The target is DDZ73_16365, a UPF0102 family protein from Pseudomonadota. Its binding site combines a largely hydrophobic patch of strands with a neighbouring stretch of helix and loop rich in arginine.

Target sequence: MKRRPPGSHHWSEDIAAEFLQRQGLVLLLRNYRSRTGEIDLIMIDGQTLVFIEVKQRRDSQFGRPEEAVSRAKQAKLRRTAASYLQRHDRLQSRPCRFDVVAITGSPHAPDCRWIQNAFH

The binder is a nanobody (VHH), starting from this sequence: EVQLVESGGGLVQPGGSLTLSCAASGSLSDIFWVAWYRQAPGKKRELVAGIDSAGNTNYMDSVKGRFTISRDNAKNSVYLQMNSLRAEDTAVYYCAAIPFDSIPPDYWGQGTLVTVSS

A model of the two together, with the target as the first chain:
Amino acid sequence: MKRRPPGSHHWSEDIAAEFLQRQGLVLLLRNYRSRTGEIDLIMIDGQTLVFIEVKQRRDSQFGRPEEAVSRAKQAKLRRTAASYLQRHDRLQSRPCRFDVVAITGSPHAPDCRWIQNAFH
Amino acid sequence: EVQLVESGGGLVQPGGSLTLSCAASGSLSDIFWVAWYRQAPGKKRELVAGIDSAGNTNYMDSVKGRFTISRDNAKNSVYLQMNSLRAEDTAVYYCAAIPFDSIPPDYWGQGTLVTVSS
């Protein structure tokens, strides 16, 4: 099996997407952009629309605070998700949530931590 | 209820082109997301390209620039234009859909075979 050679700047998002797909989520979009910001992954988990931030860290010695999303980033993610939902006005009745996937290690031996409902 | 029927598969030489079609029996305007998946023998089914109701698209890296997904709500159809085909594109291609008012994709087509043979 060949690996795509120049994907080092995208490998953590690919790893996160594959991990979440193994958990049963359906991938819709990667790197969604609007005027208010961008969302790394948009997926569906059952009836819930999930907006996902992928965070990459070089080591695992840091605790859960390294996985936190700043208040400014949270606000940007909320605005970008709202922009997506407004373009799909019939989706506004679906439950939504914001998740974080924290990736440590290397592309060949990644460690994934999935934090569901990381913020509201 | 939505039924999906794929067509357009076939045998093609490397570097050739094919257009796959996915026709919906219901209204495509009730579908918020449609995607093409493919599965080669002995491999996992993988997302090739997807399009939502606003026209946002997603492509796997190996097909970006070669494949184009589009939807035509008036014709109740989604298309996958495949150019510069390679042997590794050989697979059964499936269309799948998520309606606005339903839970994850319960609607899949039967598949259409694409064979790229040198």

All structures and outcomes here are computed by a model, and none has been measured in an experiment. Residues are numbered sequentially along each chain, without an antibody numbering scheme.

The target's strands present Val26, Leu27, Leu28, Leu29 and Ile44, while the stretch beside them presents Tyr84, Arg87, His88, Arg90, Leu91 and Arg94. All three of the nanobody's binding loops, or CDRs, reach this site. Every mutation is in the binder, and each mutant is built from and compared with the working design, meaning the best one so far.

The first mutant combines p.Ser29Asp in CDR1 with p.Ile98Thr in CDR3. The Ser29 backbone hydrogen-bonds to target Arg90, and Ile98 rests against target Ile44. This binder is predicted to be a far weaker hit than the starting design. The model cannot place it reliably, so there are no new contacts to read. A polar threonine may suit the hydrophobic patch poorly, though either mutation could be responsible.

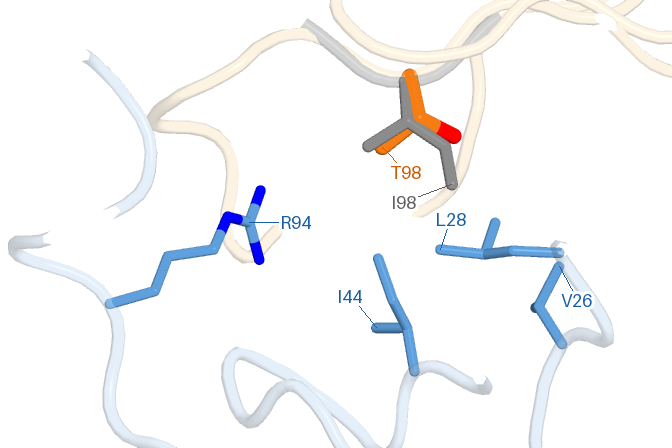
With the old side chain gray, the new one orange and target residues blue, p.Ile98Thr is laid onto the earlier pose beside Val26, Leu28, Ile44 and Arg94. Dashes in these pictures mark polar contacts in a single prediction; the discussion ignores those that don't recur across predictions.

Next come p.Phe32Tyr in CDR1 and p.Phe100Glu in CDR3. Phe32 touches target Leu28, Ile44 and Leu91, while Phe100 lies against target Arg90 and Leu91. Applied together, the mutations yield a far looser binder in the model, with no dependable pose. Glutamate might seem a natural partner for arginine, but it probably cannot replace a ring that also covers a leucine.

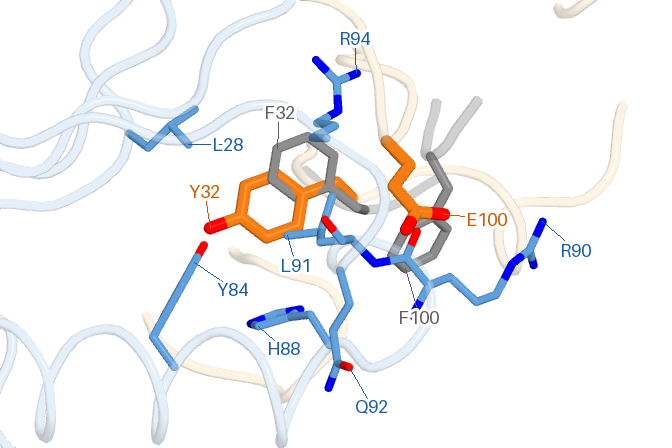
Mutations p.Phe32Tyr and p.Phe100Glu are overlaid on the earlier pose near target Leu28, Tyr84, Arg90 and Leu91.

Another mutant carries p.Asp52His, p.Ile98Asn and p.Ser102Leu. Asp52 in CDR2 touches and hydrogen-bonds to target His88; in CDR3, Ile98 meets target Ile44 and the Ser102 backbone bonds to target Arg94. From what the model says, this set likely diminishes binding greatly. No clear binding arrangement emerges, perhaps because a polar anchor and a hydrophobic contact are disturbed at once.

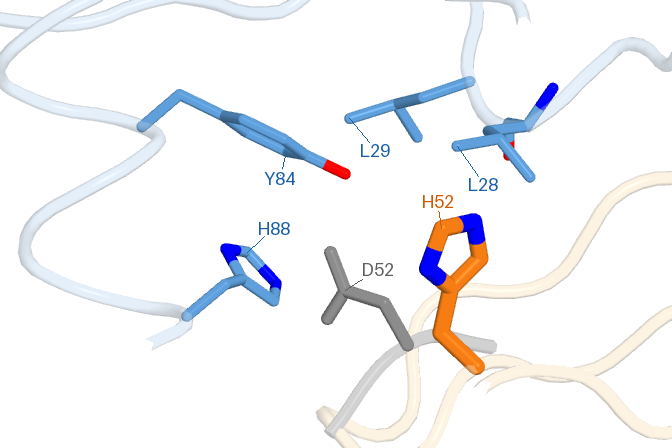
Mutation p.Asp52His is shown with target Leu28, Leu29, Tyr84 and His88.

Three positive charges arrive with p.Asn58Lys, p.Ser102Arg and p.Ile103Arg. Asn58 in CDR2 hydrogen-bonds to the backbone of target Leu28 and touches Leu29, the Ser102 backbone bonds to target Arg94, and Ile103 covers target Gly46 and Gln47. The result is a far weaker predicted hit than the working design, and its placement is uncertain. Repulsion from the site's arginines is a plausible cause.

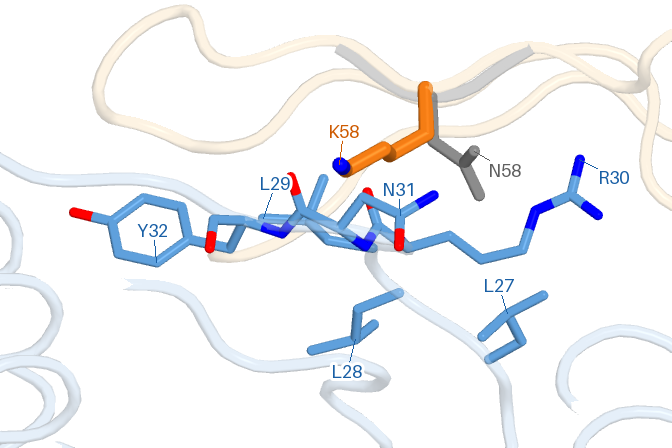
Mutation p.Asn58Lys is overlaid on the earlier pose beside target Leu28, Leu29 and Arg30.

The pair p.Asp30Asn and p.Asp52Tyr replaces two aspartates: Asp30 in CDR1 forms a salt bridge with target Arg90, and Asp52 bonds to target His88. These mutations are computed to yield a much looser binder, which the model cannot seat with confidence. Removing acidic partners from a basic surface may be costly, as may the bulk of tyrosine.

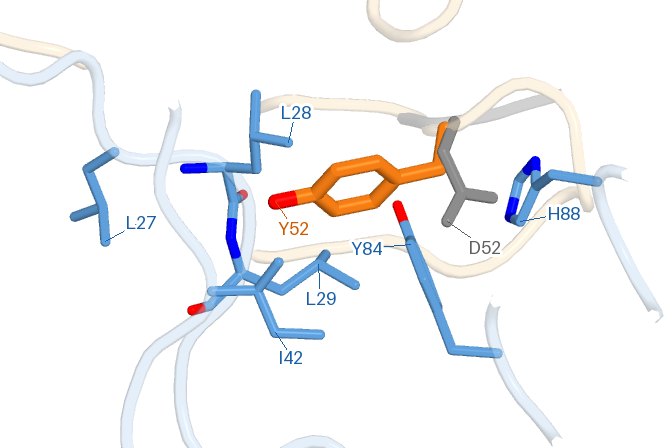
Mutation p.Asp52Tyr is overlaid on the earlier pose among target Leu28, Leu29, Tyr84 and His88.

Now consider p.Trp33Phe in CDR1 with p.Asn56Asp in CDR2. Trp33 lies on target Val26 and Leu28, and Asn56 on target Leu29 and Tyr32. According to the model, the pair likely enhances binding, and this mutant becomes the working design. Phe33 keeps both contacts with a smaller ring, while Asp56 keeps target Leu29 and forms a salt bridge with Arg87. Backbone hydrogen bonds from binder Tyr59 and Ser102 are lost. The new charge pair may outweigh them, although its share of the gain is not isolated.

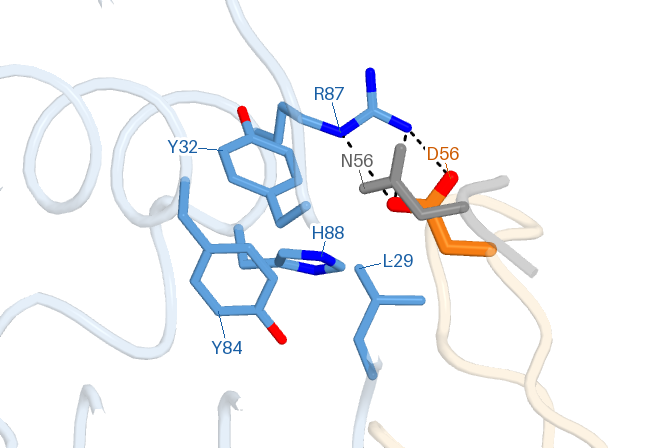
Mutation p.Asn56Asp is shown with target Leu29, Tyr32 and Arg87.

On that background, p.Asp56Ser replaces the aspartate paired with target Arg87, and p.Ile103Val shortens the side chain over target Gly46 and Gln47. This binder is a weaker predicted hit than the working design. Ser56 hydrogen-bonds to target Arg87 but leaves Leu29, and Val103 retains only target Gln47. Binder Ile98 and Pro104 pick up contacts, apparently too little to offset the lost packing and charge pairing.

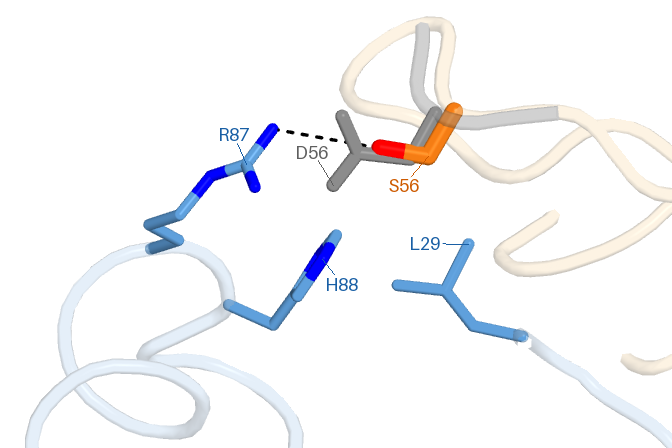
Mutation p.Asp56Ser appears beside target Leu29, Arg87 and His88.

In CDR3, p.Ile103Leu is paired with p.Pro105Ile. Ile103 sits on target Gly46 and Gln47, while Pro105 has no lasting contact in the working design. The mutations yield a tighter predicted binder, and both are carried forward. Leu103 reaches target Ile44, Gln47, Leu49 and Arg94, Ile105 meets target Val26, and binder Ile98 regains target Ile44. The loop seems to cover the hydrophobic strands more fully, a reminder that isomers such as leucine and isoleucine can fit a surface differently.

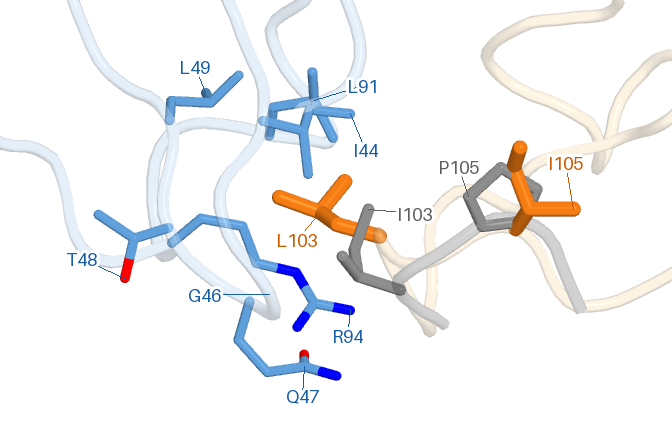
Mutations p.Ile103Leu and p.Pro105Ile are shown with target Ile44, Gln47, Leu49 and Arg94.

The next mutant brings together p.Phe32Tyr, p.Asp101Ser and p.Pro104Arg. Phe32 now touches target Leu28, His88 and Leu91; in CDR3, the Asp101 backbone bonds to target Arg94 and Pro104 rests on target Gly46. The model indicates that the trio likely enhances binding, so all three join the working design.

Binder Tyr32 keeps the ring's contacts and adds packing and a hydrogen bond with target Tyr84. Nearby, binder Asp52 also bonds to that tyrosine, and binder Ala54 engages target Arg87. Ser101 preserves the backbone bond, and Arg104 only grazes the target, so the network around Tyr84 is the likeliest explanation. This also suggests that p.Phe100Glu caused the earlier loss when it accompanied p.Phe32Tyr.

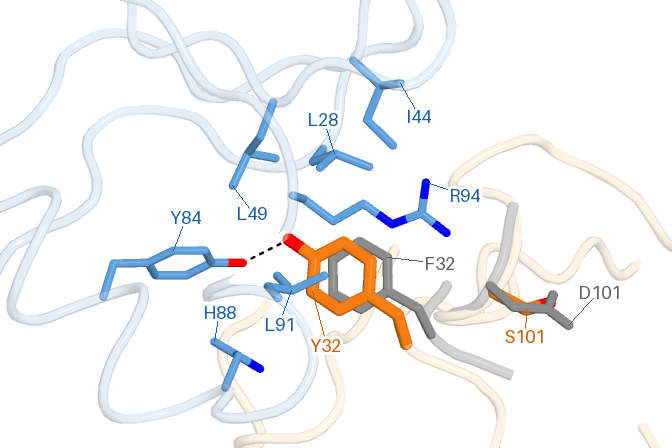
Mutations p.Phe32Tyr and p.Asp101Ser appear with target Leu28, Tyr84, His88 and Arg94.

With p.Phe33Tyr, p.Asp56Asn and p.Arg104Leu, each CDR changes. Phe33 touches target Leu28, Asp56 contacts target Leu29, Tyr32 and Arg87, and Arg104 skims target Gly46 and Gln47. The mutant is predicted to be a comparable hit to the working design, which stays in place. Asn56 loses the salt bridge, but Tyr33 hydrogen-bonds to the backbone of target Leu28, Leu104 settles on target Gly46, and the binder's Ser102 backbone bonds to target Gln47. Gains and losses may simply cancel.

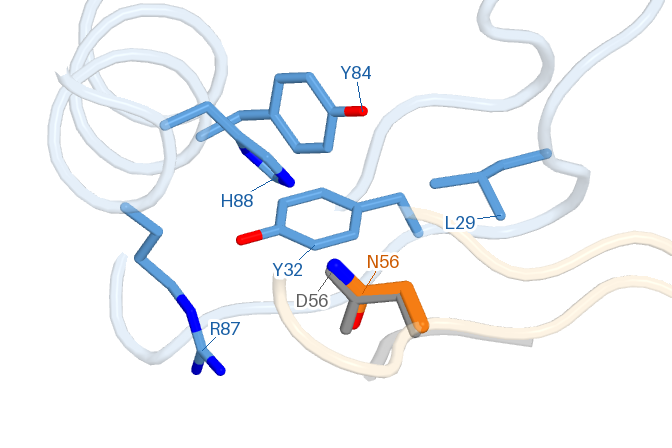
Mutation p.Asp56Asn is shown near target Leu29, Tyr32 and Arg87.

Two reversions, p.Tyr32Phe and p.Ser101Asp, accompany p.Tyr59His in CDR2. Binder Tyr32 bonds to target Tyr84, and in this working design the backbones of Tyr59 and Ser101 bond to target Arg30 and Arg94, respectively. The set yields a looser binder in the model. Phe32 and Asp52 both lack the bond to target Tyr84, His59 scarcely reaches target Arg30, and Asp101 keeps its backbone bond. This supports a role for the hydroxyl of binder Tyr32, though the histidine may contribute.

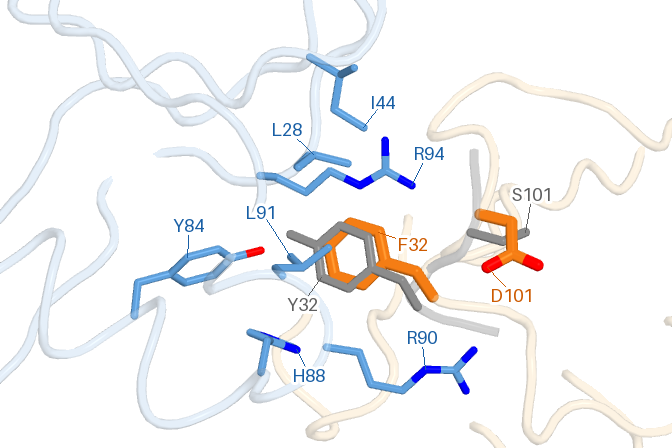
Mutations p.Tyr32Phe and p.Ser101Asp are drawn with target Leu28, Tyr84, His88 and Arg94.

Next, p.Phe33Ile replaces the ring on target Leu28, and p.Ser53Phe replaces a CDR2 serine that hydrogen-bonds to target His88. By the model's account, they likely diminish binding sharply. Ile33 still touches target Leu28, but Phe53 only brushes target His88 and Arg90. Binder Asp52, Asp61 and Ile98 also lose their links to target Tyr84, Arg30 and Ile44, respectively. Such scattered losses suggest that the new shapes shift the whole interface.

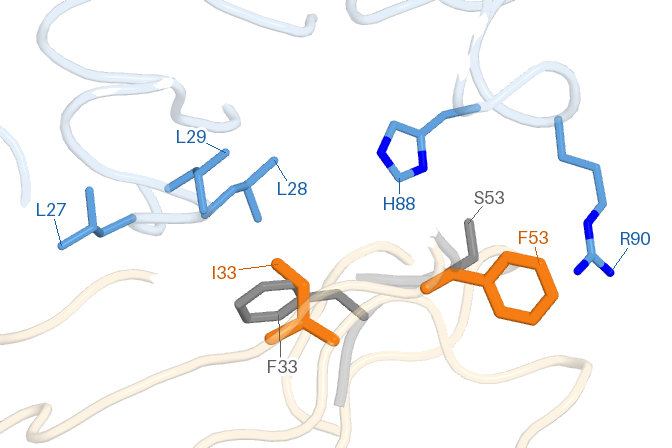
Mutations p.Phe33Ile and p.Ser53Phe appear with target Leu28, His88 and Arg90.

Large aromatics enter through p.Asp52Tyr, p.Asn58Trp and p.Phe100Trp. Asp52 bonds to target Tyr84 and His88, Asn58 to the backbone of target Leu28, and Phe100 lies on target Arg90 and Leu91. This binder is a far weaker predicted hit than the working design. It adopts a different pose, with Tyr52 on target Pro107 and His108, Trp58 on that same histidine, and Trp100 on target Ile15, Glu18 and Arg22. The original interface probably cannot accommodate so much bulk.

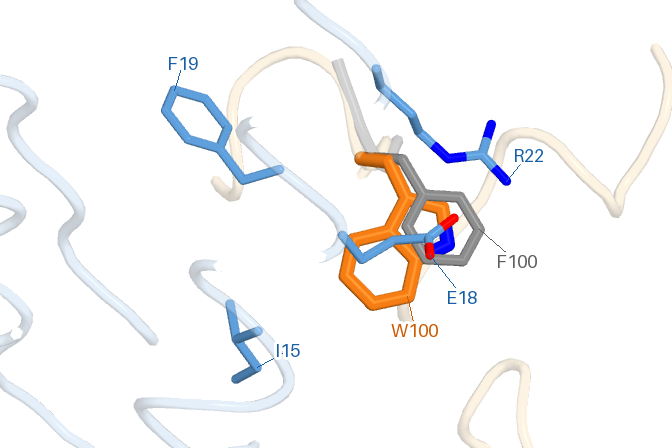
Mutation p.Phe100Trp is shown near target Ile15, Glu18, Phe19 and Arg22, with the old binder laid onto the new pose.

Another mutant combines p.Asp30Lys, p.Phe33Ile and p.Thr57Ser. Asp30 pairs with target Arg90, Phe33 rests on target Leu28, and Thr57 in CDR2 lightly contacts target Leu29. The mutations are expected to yield a far looser binder. Lys30 hardly meets target Arg90, Ser57 has no stable partner, and Ile33 touches target Leu28 and Leu29. Binder Asp52 and Asp56 lose contacts too. Charge reversal opposite an arginine is a likely cause, possibly compounded by losing the ring.

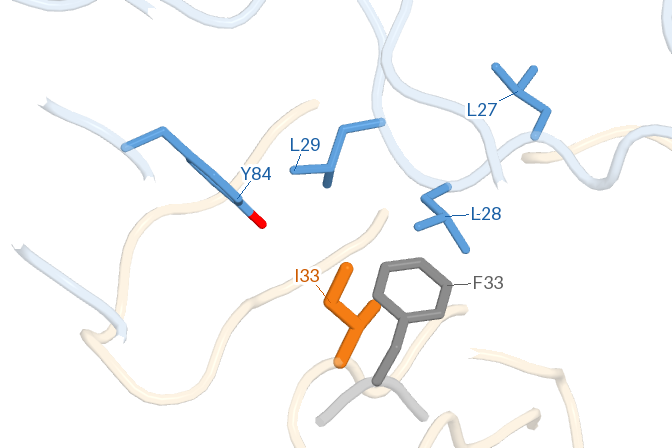
Mutation p.Phe33Ile is drawn beside target Leu27, Leu28, Leu29 and Tyr84.

Back in CDR3, p.Leu103Trp and p.Arg104Ser alter a leucine nestled against target Ile44, Gln47, Leu91 and Arg94, and an arginine at the fringe of the interface. From what the model says, they likely diminish binding. Trp103 keeps those contacts and adds target Leu49, while Ser104 makes no consistent contact. The contacts do not explain this result.

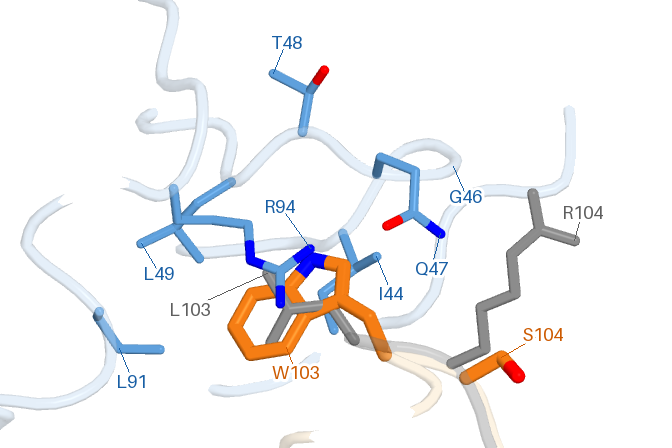
Mutations p.Leu103Trp and p.Arg104Ser appear with target Ile44, Gln47, Leu49, Leu91 and Arg94.

In the same loop, p.Phe100Arg replaces the ring on target Arg90 and Leu91, and p.Ile105Thr changes the residue on target Val26. The mutant is predicted to be a much weaker hit than the working design, with no trustworthy pose. Both mutations reduce hydrophobic character, and the new arginine would probably face the target's own positive charges.

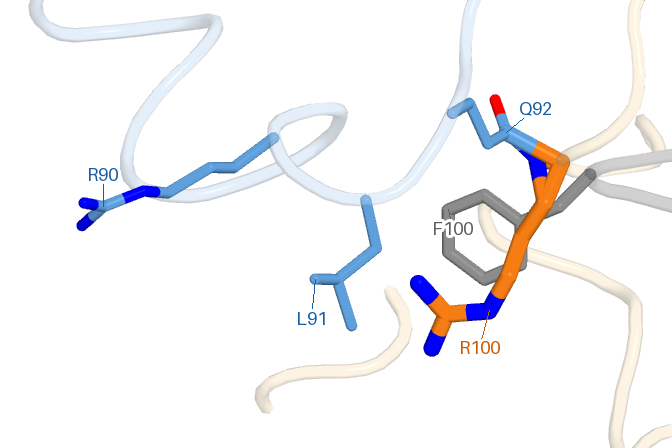
Mutation p.Phe100Arg is shown with target Arg90, Leu91 and Gln92.

The set p.Asp52Ala, p.Phe100Met and p.Leu103Val alters the partners of target Tyr84 and His88, of Arg90 and Leu91, and of the patch around Ile44, respectively. Applied to the working design, it yields a far looser predicted binder that finds no convincing placement. Alanine cannot make aspartate's side-chain hydrogen bonds, and the other replacements, though hydrophobic, may lack the necessary shape.

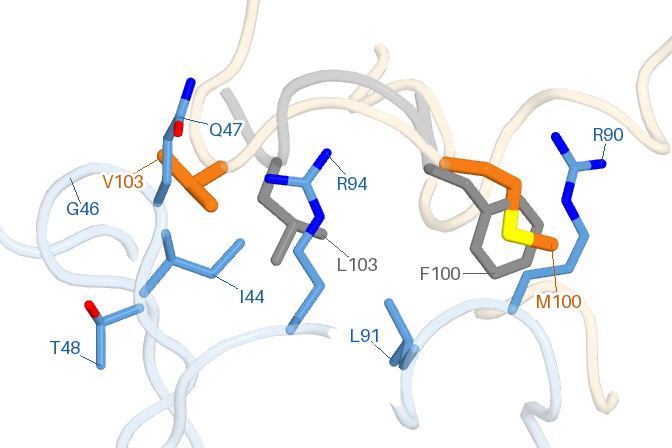
Mutations p.Leu103Val and p.Phe100Met are overlaid on the earlier pose near target Ile44, Gln47, Arg90 and Leu91.

The best design overall therefore carries p.Phe32Tyr, p.Trp33Phe, p.Asn56Asp, p.Asp101Ser, p.Ile103Leu, p.Pro104Arg and p.Pro105Ile. It is predicted to bind far better than the starting nanobody, and its interface is modelled with confidence.

Final sequence: EVQLVESGGGLVQPGGSLTLSCAASGSLSDIYFVAWYRQAPGKKRELVAGIDSAGDTNYMDSVKGRFTISRDNAKNSVYLQMNSLRAEDTAVYYCAAIPFSSLRIDYWGQGTLVTVSS

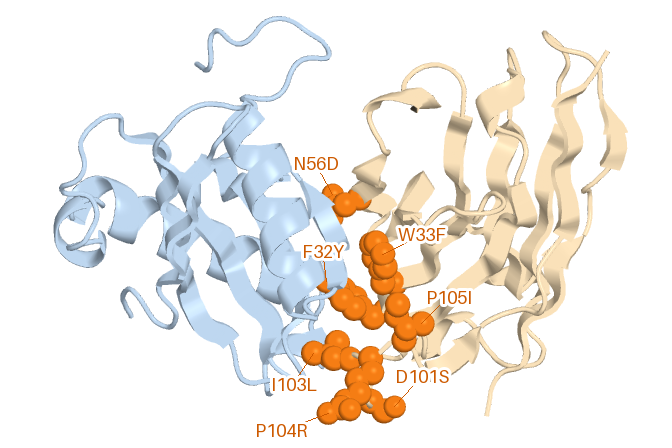
The final complex shows the target in pale blue and the binder in pale orange, with side chains that differ from the start as orange spheres.

For this target, the predictions favor hydrophobic cover over the strands and acidic or hydrogen-bonding partners for the basic stretch beside them. Because every mutant combines mutations, preferences at single positions remain inferences. The cover comes from an aromatic ring at binder position 33 on target Leu28, aliphatic Ile98, Leu103 and Ile105 around target Ile44 and Val26, and Phe100 against target Arg90 and Leu91.

On the polar side, the predictions favor binder Tyr32, Asp52 and Ser53 around target Tyr84 and His88, Asn58 at the backbone of target Leu28, and Asp30 and Asp56 opposite target Arg90 and Arg87. Binder positions 101 and 104 appear less demanding, and asparagine seems tolerable at 56 alongside other changes. The predictions argue against placing positive charges opposite the target's arginines, making the hydrophobic CDR3 contacts polar, or crowding CDR2 with large rings. Binder Asp52 and Phe100 look especially worth keeping, since every mutant that replaces either is predicted to bind far more weakly.